# Side-chain chemistry at an antibody interface with antitoxin HicB

The site on the bacterial antitoxin HicB poses a mixed chemical problem. Acidic side chains, which are costly to strip of water, lie beside aromatic and aliphatic ones that favor burial. A binder, here an antibody Fv, has to accommodate both.

Target sequence: MPVDRYTYSVAWTSEANEHVATCLEFPSLSWLGEDEIEALRGIRSLVAETVEDMRANGEAVPAPSSARDSGQRPTE

Starting design: VH: EVQLVESGPALVKPTQTLTLTCSFSGFSVTSSIAAYSWIRQPPGKALEWLALILSLKSGPYITYSSSLKTRLTISKDTSKSQVVLTMTNMDPVDTATYYCARSDVRIYGIFGGLELWGRGTLVTVSS VL: QPVLTQPPSASGTPGQRVTISCSGSSSNIGSNDVSWYQQVPGTAPKLLIYGDDKRLSGVPDRFSGSKSATSASLAISGLQSEDEADYYCAAWDNSLGYSQVFGGGTKLTVL

Predicted complex (target, then binder):
Amino acid sequence: MPVDRYTYSVAWTSEANEHVATCLEFPSLSWLGEDEIEALRGIRSLVAETVEDMRANGEAVPAPSSARDSGQRPTE
Amino acid sequence: EVQLVESGPALVKPTQTLTLTCSFSGFSVTSSIAAYSWIRQPPGKALEWLALILSLKSGPYITYSSSLKTRLTISKDTSKSQVVLTMTNMDPVDTATYYCARSDVRIYGIFGGLELWGRGTLVTVSS
Amino acid sequence: QPVLTQPPSASGTPGQRVTISCSGSSSNIGSNDVSWYQQVPGTAPKLLIYGDDKRLSGVPDRFSGSKSATSASLAISGLQSEDEADYYCAAWDNSLGYSQVFGGGTKLTVL
């Protein structure tokens, strides 16, 4: 599943005293959690359901950037 | 096109529990990831956000107004295309127009703009 | 008292540019996106601006949003009589149990 290969980031915010998780391939999506694991679990679930919705509507899903980087590395 | 309609009692007595239902219908209601909020507006006063729900297969994400959270419960019945708000211990200061609103999470984020609003329902709390 | 501060009123004549300010803090505007809503009296609010400066589809390009530090601004150029309404800014606030907060609203009068 491409969701397992997307790039996720988790950062702590002092203002909220919470962790914010984001996904590189879906820059508008984020999730707040009391700890890193809850934040990561939340963003993965949101991204997974978003991919399901896109596929149901016939929309192409983003390729993982790790796959694009390995296949598009410049050699010139 | 998605439409939101609020329903519930127009008159509630002090101390009673208010239950409001937001019914949504139209094309694509079940085909996009959406967050639903309740917002109220006392007559002649500012908007006040109450609660948000996003339902995922893994479970809902829910957040409440910090000042009202002990009185509020929000839930979503996907099978009936409805979001329900319950507010306990109503008081005359809770008299307001109550709105249901929606955010398309892919475009606006969970915490982004509310692009679609119902027309609102006035709830009067009086003995 | 609203967490976000707006002037209670603003005015302009047709064709002029008007700006409406929205002052917040690091826990709301400083950390999160700003949205702007228009409310014609007797109707529900309508989203104008999201993501600090992005117009909703169908909103005329004479409406623009901007943000600097902990303050946001809505500008309306080429003011028209139909722009007479109440305007609200909104943002999420990290310090209030992660709640949405609205400004107190600005009544815009077109003279």
């Amino acid at each position: 599943m491409p969701v397992d290969r997307y790039t996720y980031s988790v950062a702590w915010t002092s203002e909220a005293n919470e962790h914010v998780a984001t996904c590189l391939e879906f820059p508008s999506l984020s999730w707040l959690g009391e700890d890193e694991i809850e934040a990561l679990r939340g963003i993965r679930s949101l991204v997974a359901e978003t991919v399901e919705d896109m596929r149901a509507n016939g929309e192409a899903v983003p390729a993982p950037s790790s796959a694009r980087d390995s296949g598009q590395r410049p050699t010139e | 096109e998605v439409q939101l309609v609020e329903s519930g009692p127009a008159l509630v007595k002090p101390t009673q529990t208010l239950t409001l239902t937001c019914s949504f219908s139209g094309f694509s209601v079940t085909s996009s990831i959406a967050a639903y909020s309740w917002i109220r507006q006392p007559p002649g006063k500012a908007l006040e956000w109450l609660a948000l729900i996003l339902s995922l297969k893994s479970g809902p994400y829910i957040t409440y107004s910090s000042s009202l959270k002990t009185r509020l419960t929000i839930s979503k019945d996907t099978s009936k295309s409805q979001v329900v708000l319950t507010m306990t211990n109503m008081d005359p200061v809770d008299t307001a127009t109550y709105y249901c609103a929606r955010s398309d999470v892919r475009i606006y984020g969970i915490f982004g703009g509310l692009e679609l609003w119902g027309r609102g329902t006035l709830v009067t709390v009086s003995s | 008292q609203p967490v976000l501060t707006q002037p209670p009123s603003a005015s302009g004549t047709p064709g002029q540019r008007v700006t409406i300010s929205c002052s917040g803090s690091s826990s709301n505007i400083g950390s999160n996106d700003v949205s702007w809503y228009q409310q014609v009296p007797g109707t529900a609010p309508k989203l104008l601006i999201y993501g600090d400066d992005k117009r909703l589809s169908g909103v005329p390009d004479r409406f623009s949003g901007s943000k600097s530090a902990t303050s946001a601004s809505l500008a309306i150029s080429g003011l028209q009589s139909e722009d007479e309404a109440d305007y609200y800014c909104a943002a999420w606030d990290n310090s209030l149990g992660y709640s949405q907060v609205f400004g107190g609203g600005t009544k815009l009068t077109v003279l």

All structures and outcomes are computed, with effects on binding inferred from predicted complexes rather than measured.

Antibody residues are labelled heavy or light and numbered sequentially along each chain; unlabelled residues belong to HicB. At the outset, the heavy-chain loops cover a helix bearing L46, E49 and D53 and a strand bearing W31 and L32, while CDR-L3 meets E15, A16 and L32. Each round modifies the template, the best design so far.

## 1. Heavy R106L

With heavy R106L in CDR-H3, the modelled interface deteriorates, and the template stands. The arginine packs against T50 and M54, forms a salt bridge with E59 and hydrogen-bonds to S28 through the backbone. Leucine keeps the S28 and M54 contacts and adds F26, which apparently cannot compensate for losing T50 and the charge pair.

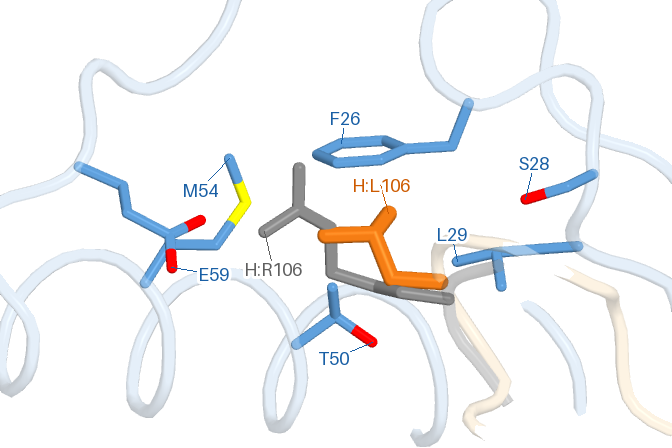
Heavy R106L near F26, S28, T50, M54 and E59, with the old side chain gray, the new one orange and target residues blue. Each close-up shows one of several predicted models, with close polar atoms joined by dashes; a bond that most other predictions lack is treated as absent in the text.

## 2. Heavy S58P and light S27G

Heavy S58P in CDR-H2 and light S27G in CDR-L1 together worsen the modelled interface and are discarded. Proline loses the serine's faint contact with S45, while glycine just reaches E15. New hydrogen bonds, from heavy K57 to S45 and light Y98 to E18, leave the decline unexplained.

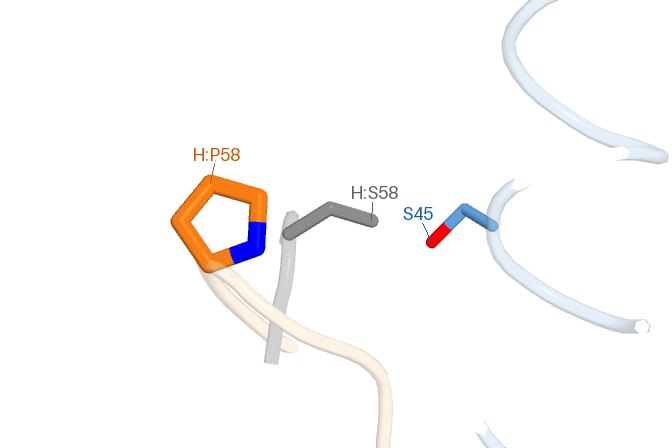
Heavy S58P beside S45.

## 3. Light S31Y

Light S31Y in CDR-L1 leaves the modelled interface about level and is not kept. Serine grazes E15, whereas tyrosine grazes T13 and V20, probably burying too little of its ring to help.

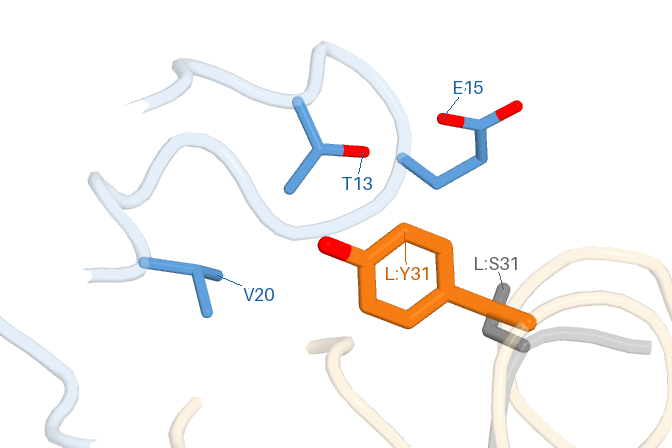
Light S31Y with T13, E15 and V20.

## 4. Heavy S32R and heavy G59I

Under heavy S32R in CDR-H1 and heavy G59I in CDR-H2, the modelled interface improves, and both enter the template. Arginine retains the serine's backbone hydrogen bond to D53 and adds salt bridges to E52 and D53. Isoleucine rests against W31, where glycine makes no lasting contact. Although heavy V105 leaves L46 and heavy I110 leaves W31, each new side chain suits its surroundings: a cation beside acids, a hydrocarbon beside an indole. Their separate contributions are unresolved.

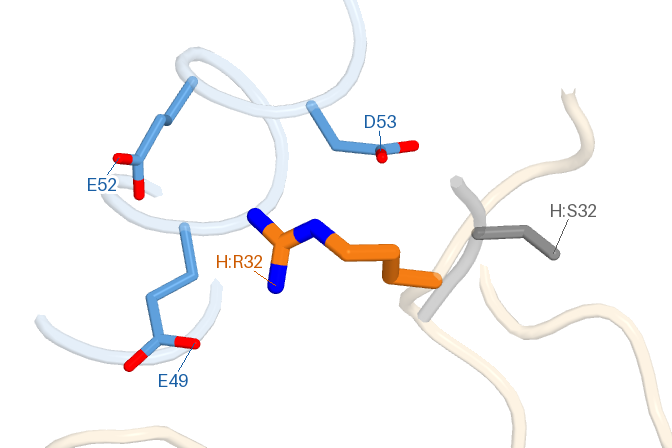
Heavy S32R facing E49, E52 and D53.

## 5. Heavy R106K

Heavy R106K in CDR-H3 makes little difference to the modelled interface, so arginine stays. Lysine preserves the T50 and M54 packing and the E59 salt bridge, though the backbone bond to S28 disappears. A long side chain with a positive tip seems to be what matters.

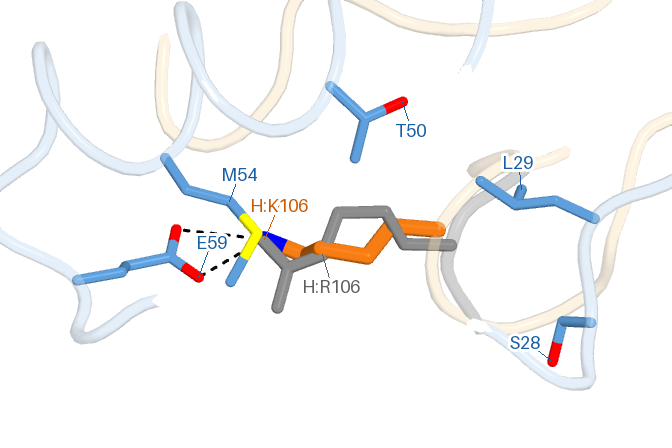
Heavy R106K among S28, T50, M54 and E59.

## 6. Light D52N

The modelled interface holds steady with light D52N in CDR-L2, which is not adopted. Neither residue has a persistent target contact, so removing this negative charge probably relieves little repulsion.

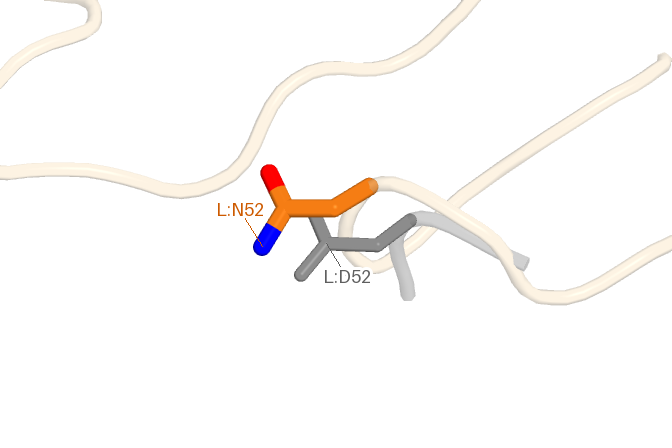
Light D52N, with no target residue close enough to draw.

## 7. Heavy I59G and heavy F111D

When heavy I59G in CDR-H2 accompanies heavy F111D in CDR-H3, the modelled interface deteriorates sharply; neither is retained. Isoleucine's contact with W31 and phenylalanine's with L32 both vanish. Glycine has no side chain to bury and aspartate is a poor partner for leucine, so either could account for the damage.

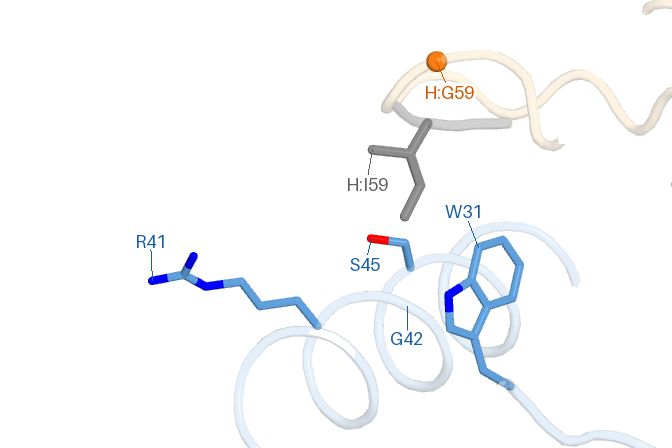
Heavy I59G near W31, R41, G42 and S45.

## 8. Heavy P60Q

Heavy P60Q in CDR-H2 improves the modelled interface and joins the template. Both residues only brush W31, but the neighbors rearrange. Heavy S58 gains a hydrogen bond to E49, and heavy I59 extends onto S45 and L46, as heavy L56 withdraws from W31, S45 and L46. Removing proline's backbone constraint plausibly lets the loop settle into a better fit.

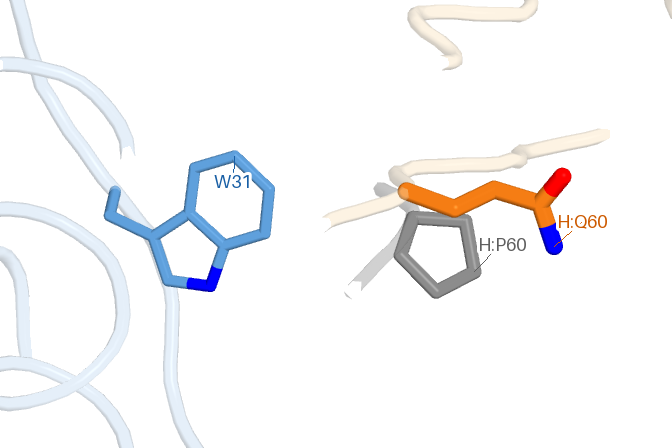
Heavy P60Q beside W31.

## 9. Heavy I107H and light S26H

Combining heavy I107H in CDR-H3 with light S26H in CDR-L1 leaves the modelled interface essentially unchanged, and the template remains. Heavy position 107 skims S28 with either side chain, and light position 26 loses a marginal contact with E15. Both appear peripheral.

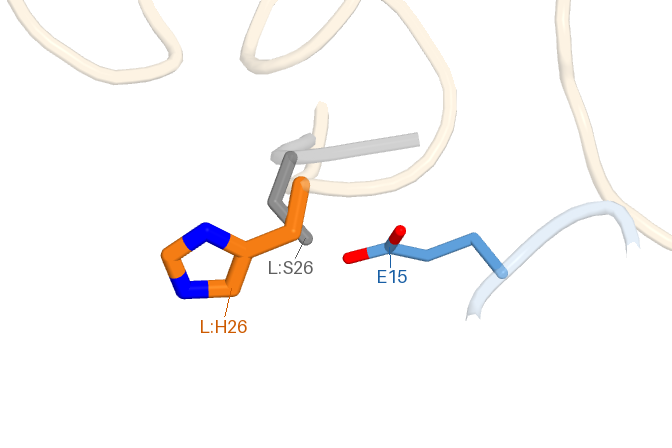
Light S26H near E15.

## 10. Heavy I59Y

With heavy I59Y in CDR-H2, the modelled interface deteriorates markedly, and isoleucine is kept. Tyrosine still meets W31 and S45 but exchanges L46 for R41 and G42. Meanwhile heavy I33 loses T50 and D53, and heavy S58 loses its backbone bond to E49. The ring may be too bulky, disturbing how the loops sit on the helix.

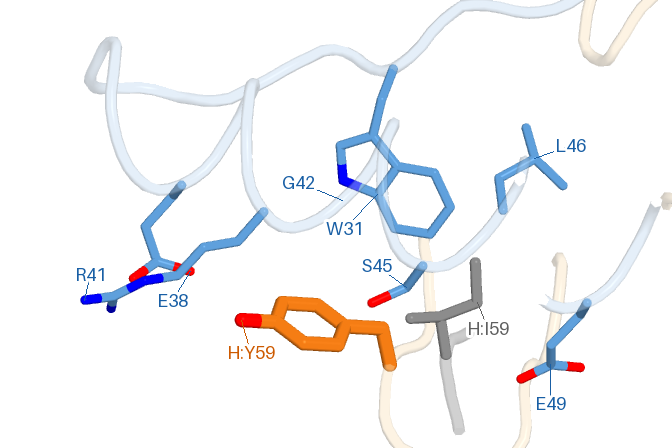
Heavy I59Y among W31, R41, G42, S45 and L46.

## 11. Heavy I33Y and heavy Q60I

Heavy I33Y in CDR-H1 and heavy Q60I in CDR-H2 cause a steep decline in the modelled interface and are dropped. In the template, heavy I33 lies against E49, T50 and D53, while heavy Q60 hardly reaches W31. The variant has no reliably predicted binding arrangement, so crowding by tyrosine is only a conjecture.

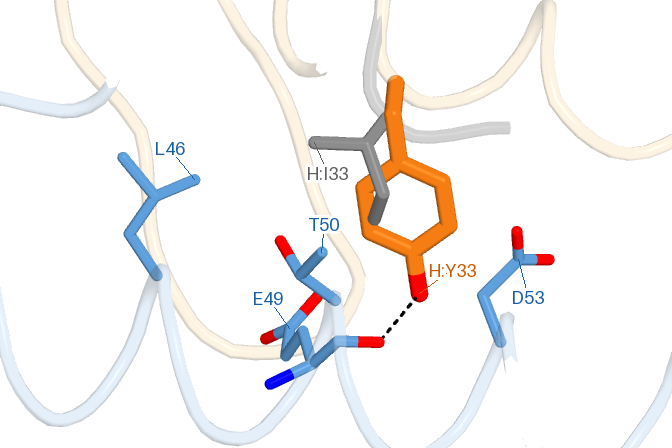
Heavy I33Y with L46, E49, T50 and D53.

## 12. Light Y98H

Light Y98H in CDR-L3 yields a comparable modelled interface and is not carried forward. Histidine lies against L32 as tyrosine does, suggesting that either flat ring can supply this contact.

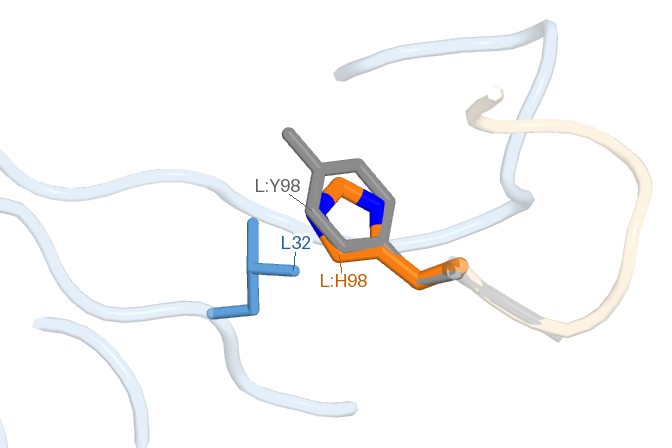
Light Y98H beside L32.

## 13. Heavy S58Q and heavy R106D

The modelled interface deteriorates severely with heavy S58Q in CDR-H2 and heavy R106D in CDR-H3, so the template is unchanged. Glutamine loses the serine's hydrogen bonds to E49. Aspartate gives up the arginine's contacts with S28, T50, M54 and E59 and brings a negative charge near D53. Both repulsion and lost bonding may contribute.

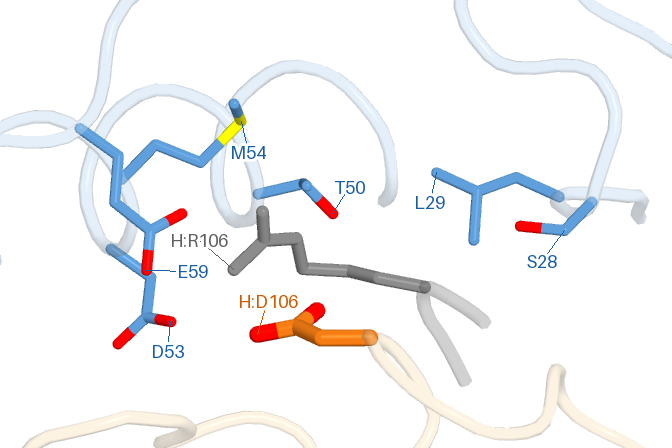
Heavy R106D near S28, T50, D53, M54 and E59.

## 14. Light S26T

After light S26T in CDR-L1, the modelled interface is much as before, and serine stays. Threonine lacks the serine's fleeting contact with E15, which seems to contribute little.

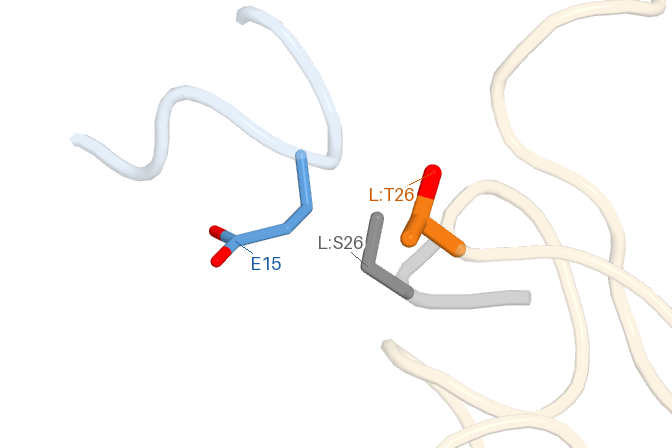
Light S26T near E15.

## 15. Heavy I59L

Heavy I59L in CDR-H2 has no appreciable effect on the modelled interface and is not adopted. Leucine covers W31, S45 and L46 just as isoleucine does. Set beside the tyrosine result, this suggests that size and aliphatic character matter more than branching.

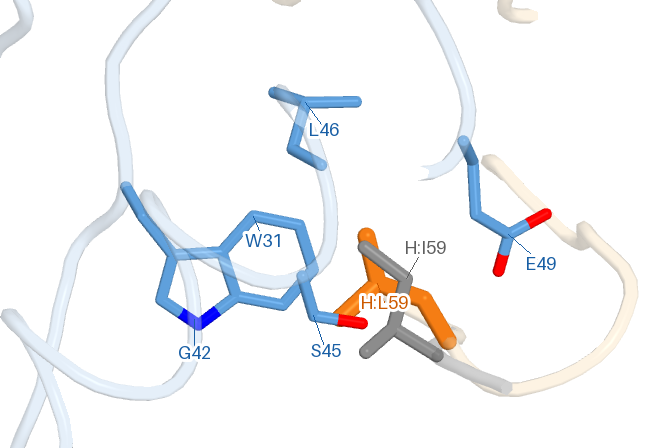
Heavy I59L among W31, S45 and L46.

## 16. Heavy L54G and heavy V105P

With heavy L54G in CDR-H2 and heavy V105P in CDR-H3, the modelled interface deteriorates greatly, and both are discarded. The leucine only lightly contacts W31 and L46, and the valine S28 and L29, yet the variant cannot be placed on HicB with confidence. Either residue may support loop shape, which glycine could loosen or proline distort.

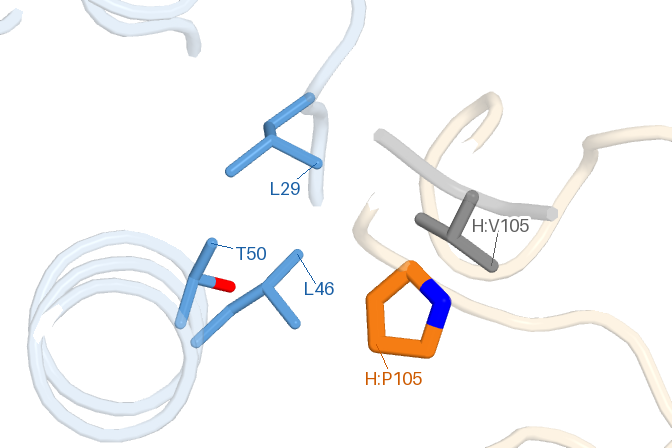
Heavy V105P near L29, L46 and T50.

## 17. Heavy R106G

Heavy R106G in CDR-H3 makes the modelled interface much worse, and arginine is retained. Glycine keeps only a trace of contact with S28, losing T50, M54 and E59, while heavy S58 loses its bonds to E49. Heavy R32 now pairs with E59, but this apparently cannot replace a side chain that supplies both packing and charge.

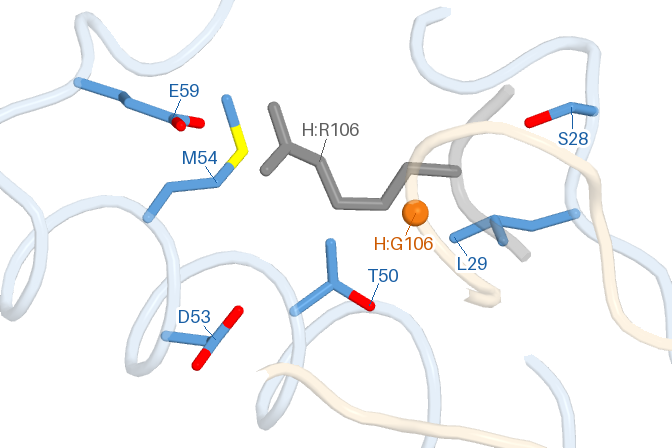
Heavy R106G with S28, T50, M54 and E59.

## What HicB asks of a binder

The best design is the template from round 8, carrying heavy S32R, G59I and P60Q. Its modelled interface is far better than the starting one, although the prediction is only moderately confident.

Final design: VH: EVQLVESGPALVKPTQTLTLTCSFSGFSVTSRIAAYSWIRQPPGKALEWLALILSLKSIQYITYSSSLKTRLTISKDTSKSQVVLTMTNMDPVDTATYYCARSDVRIYGIFGGLELWGRGTLVTVSS VL: QPVLTQPPSASGTPGQRVTISCSGSSSNIGSNDVSWYQQVPGTAPKLLIYGDDKRLSGVPDRFSGSKSATSASLAISGLQSEDEADYYCAAWDNSLGYSQVFGGGTKLTVL

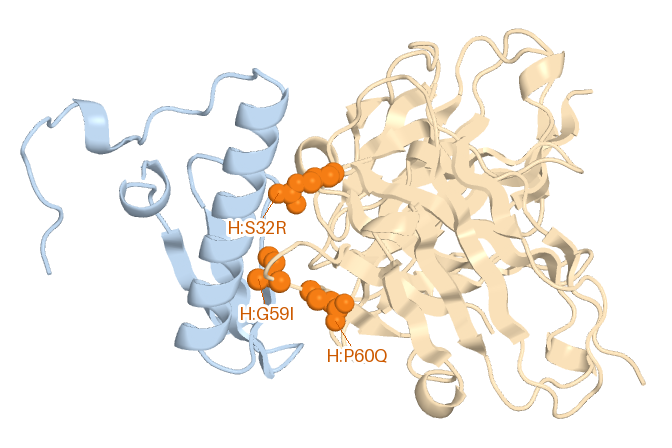
The final complex, with HicB pale blue, the antibody pale orange and side chains that differ from the start as orange spheres.

The predictions favor long, positive side chains facing the acids. Arginine or lysine at heavy 106 spans T50 and M54 to reach E59, heavy R32 pairs with E49, E52 and D53, and heavy K57 with E52. Heavy I33 packs along the same helix, and heavy S58 hydrogen-bonds to E49.

Over W31, S45 and L46, the models favor isoleucine or leucine at heavy 59, with glutamine preferred to proline next door at heavy 60. Heavy Y61 and I110 also cover W31, while heavy F111 and a ring at light 98 cover L32. The light-chain replacements tested alone offer no predicted gain.

The predictions disfavor leucine or glycine at heavy 106 and tyrosine at heavy 59. On the weaker evidence of paired replacements, they also argue against aspartate at heavy 106 or 111, a bulky ring at heavy 33, giving up the serine at heavy 58, and glycine or proline in place of heavy L54 and V105.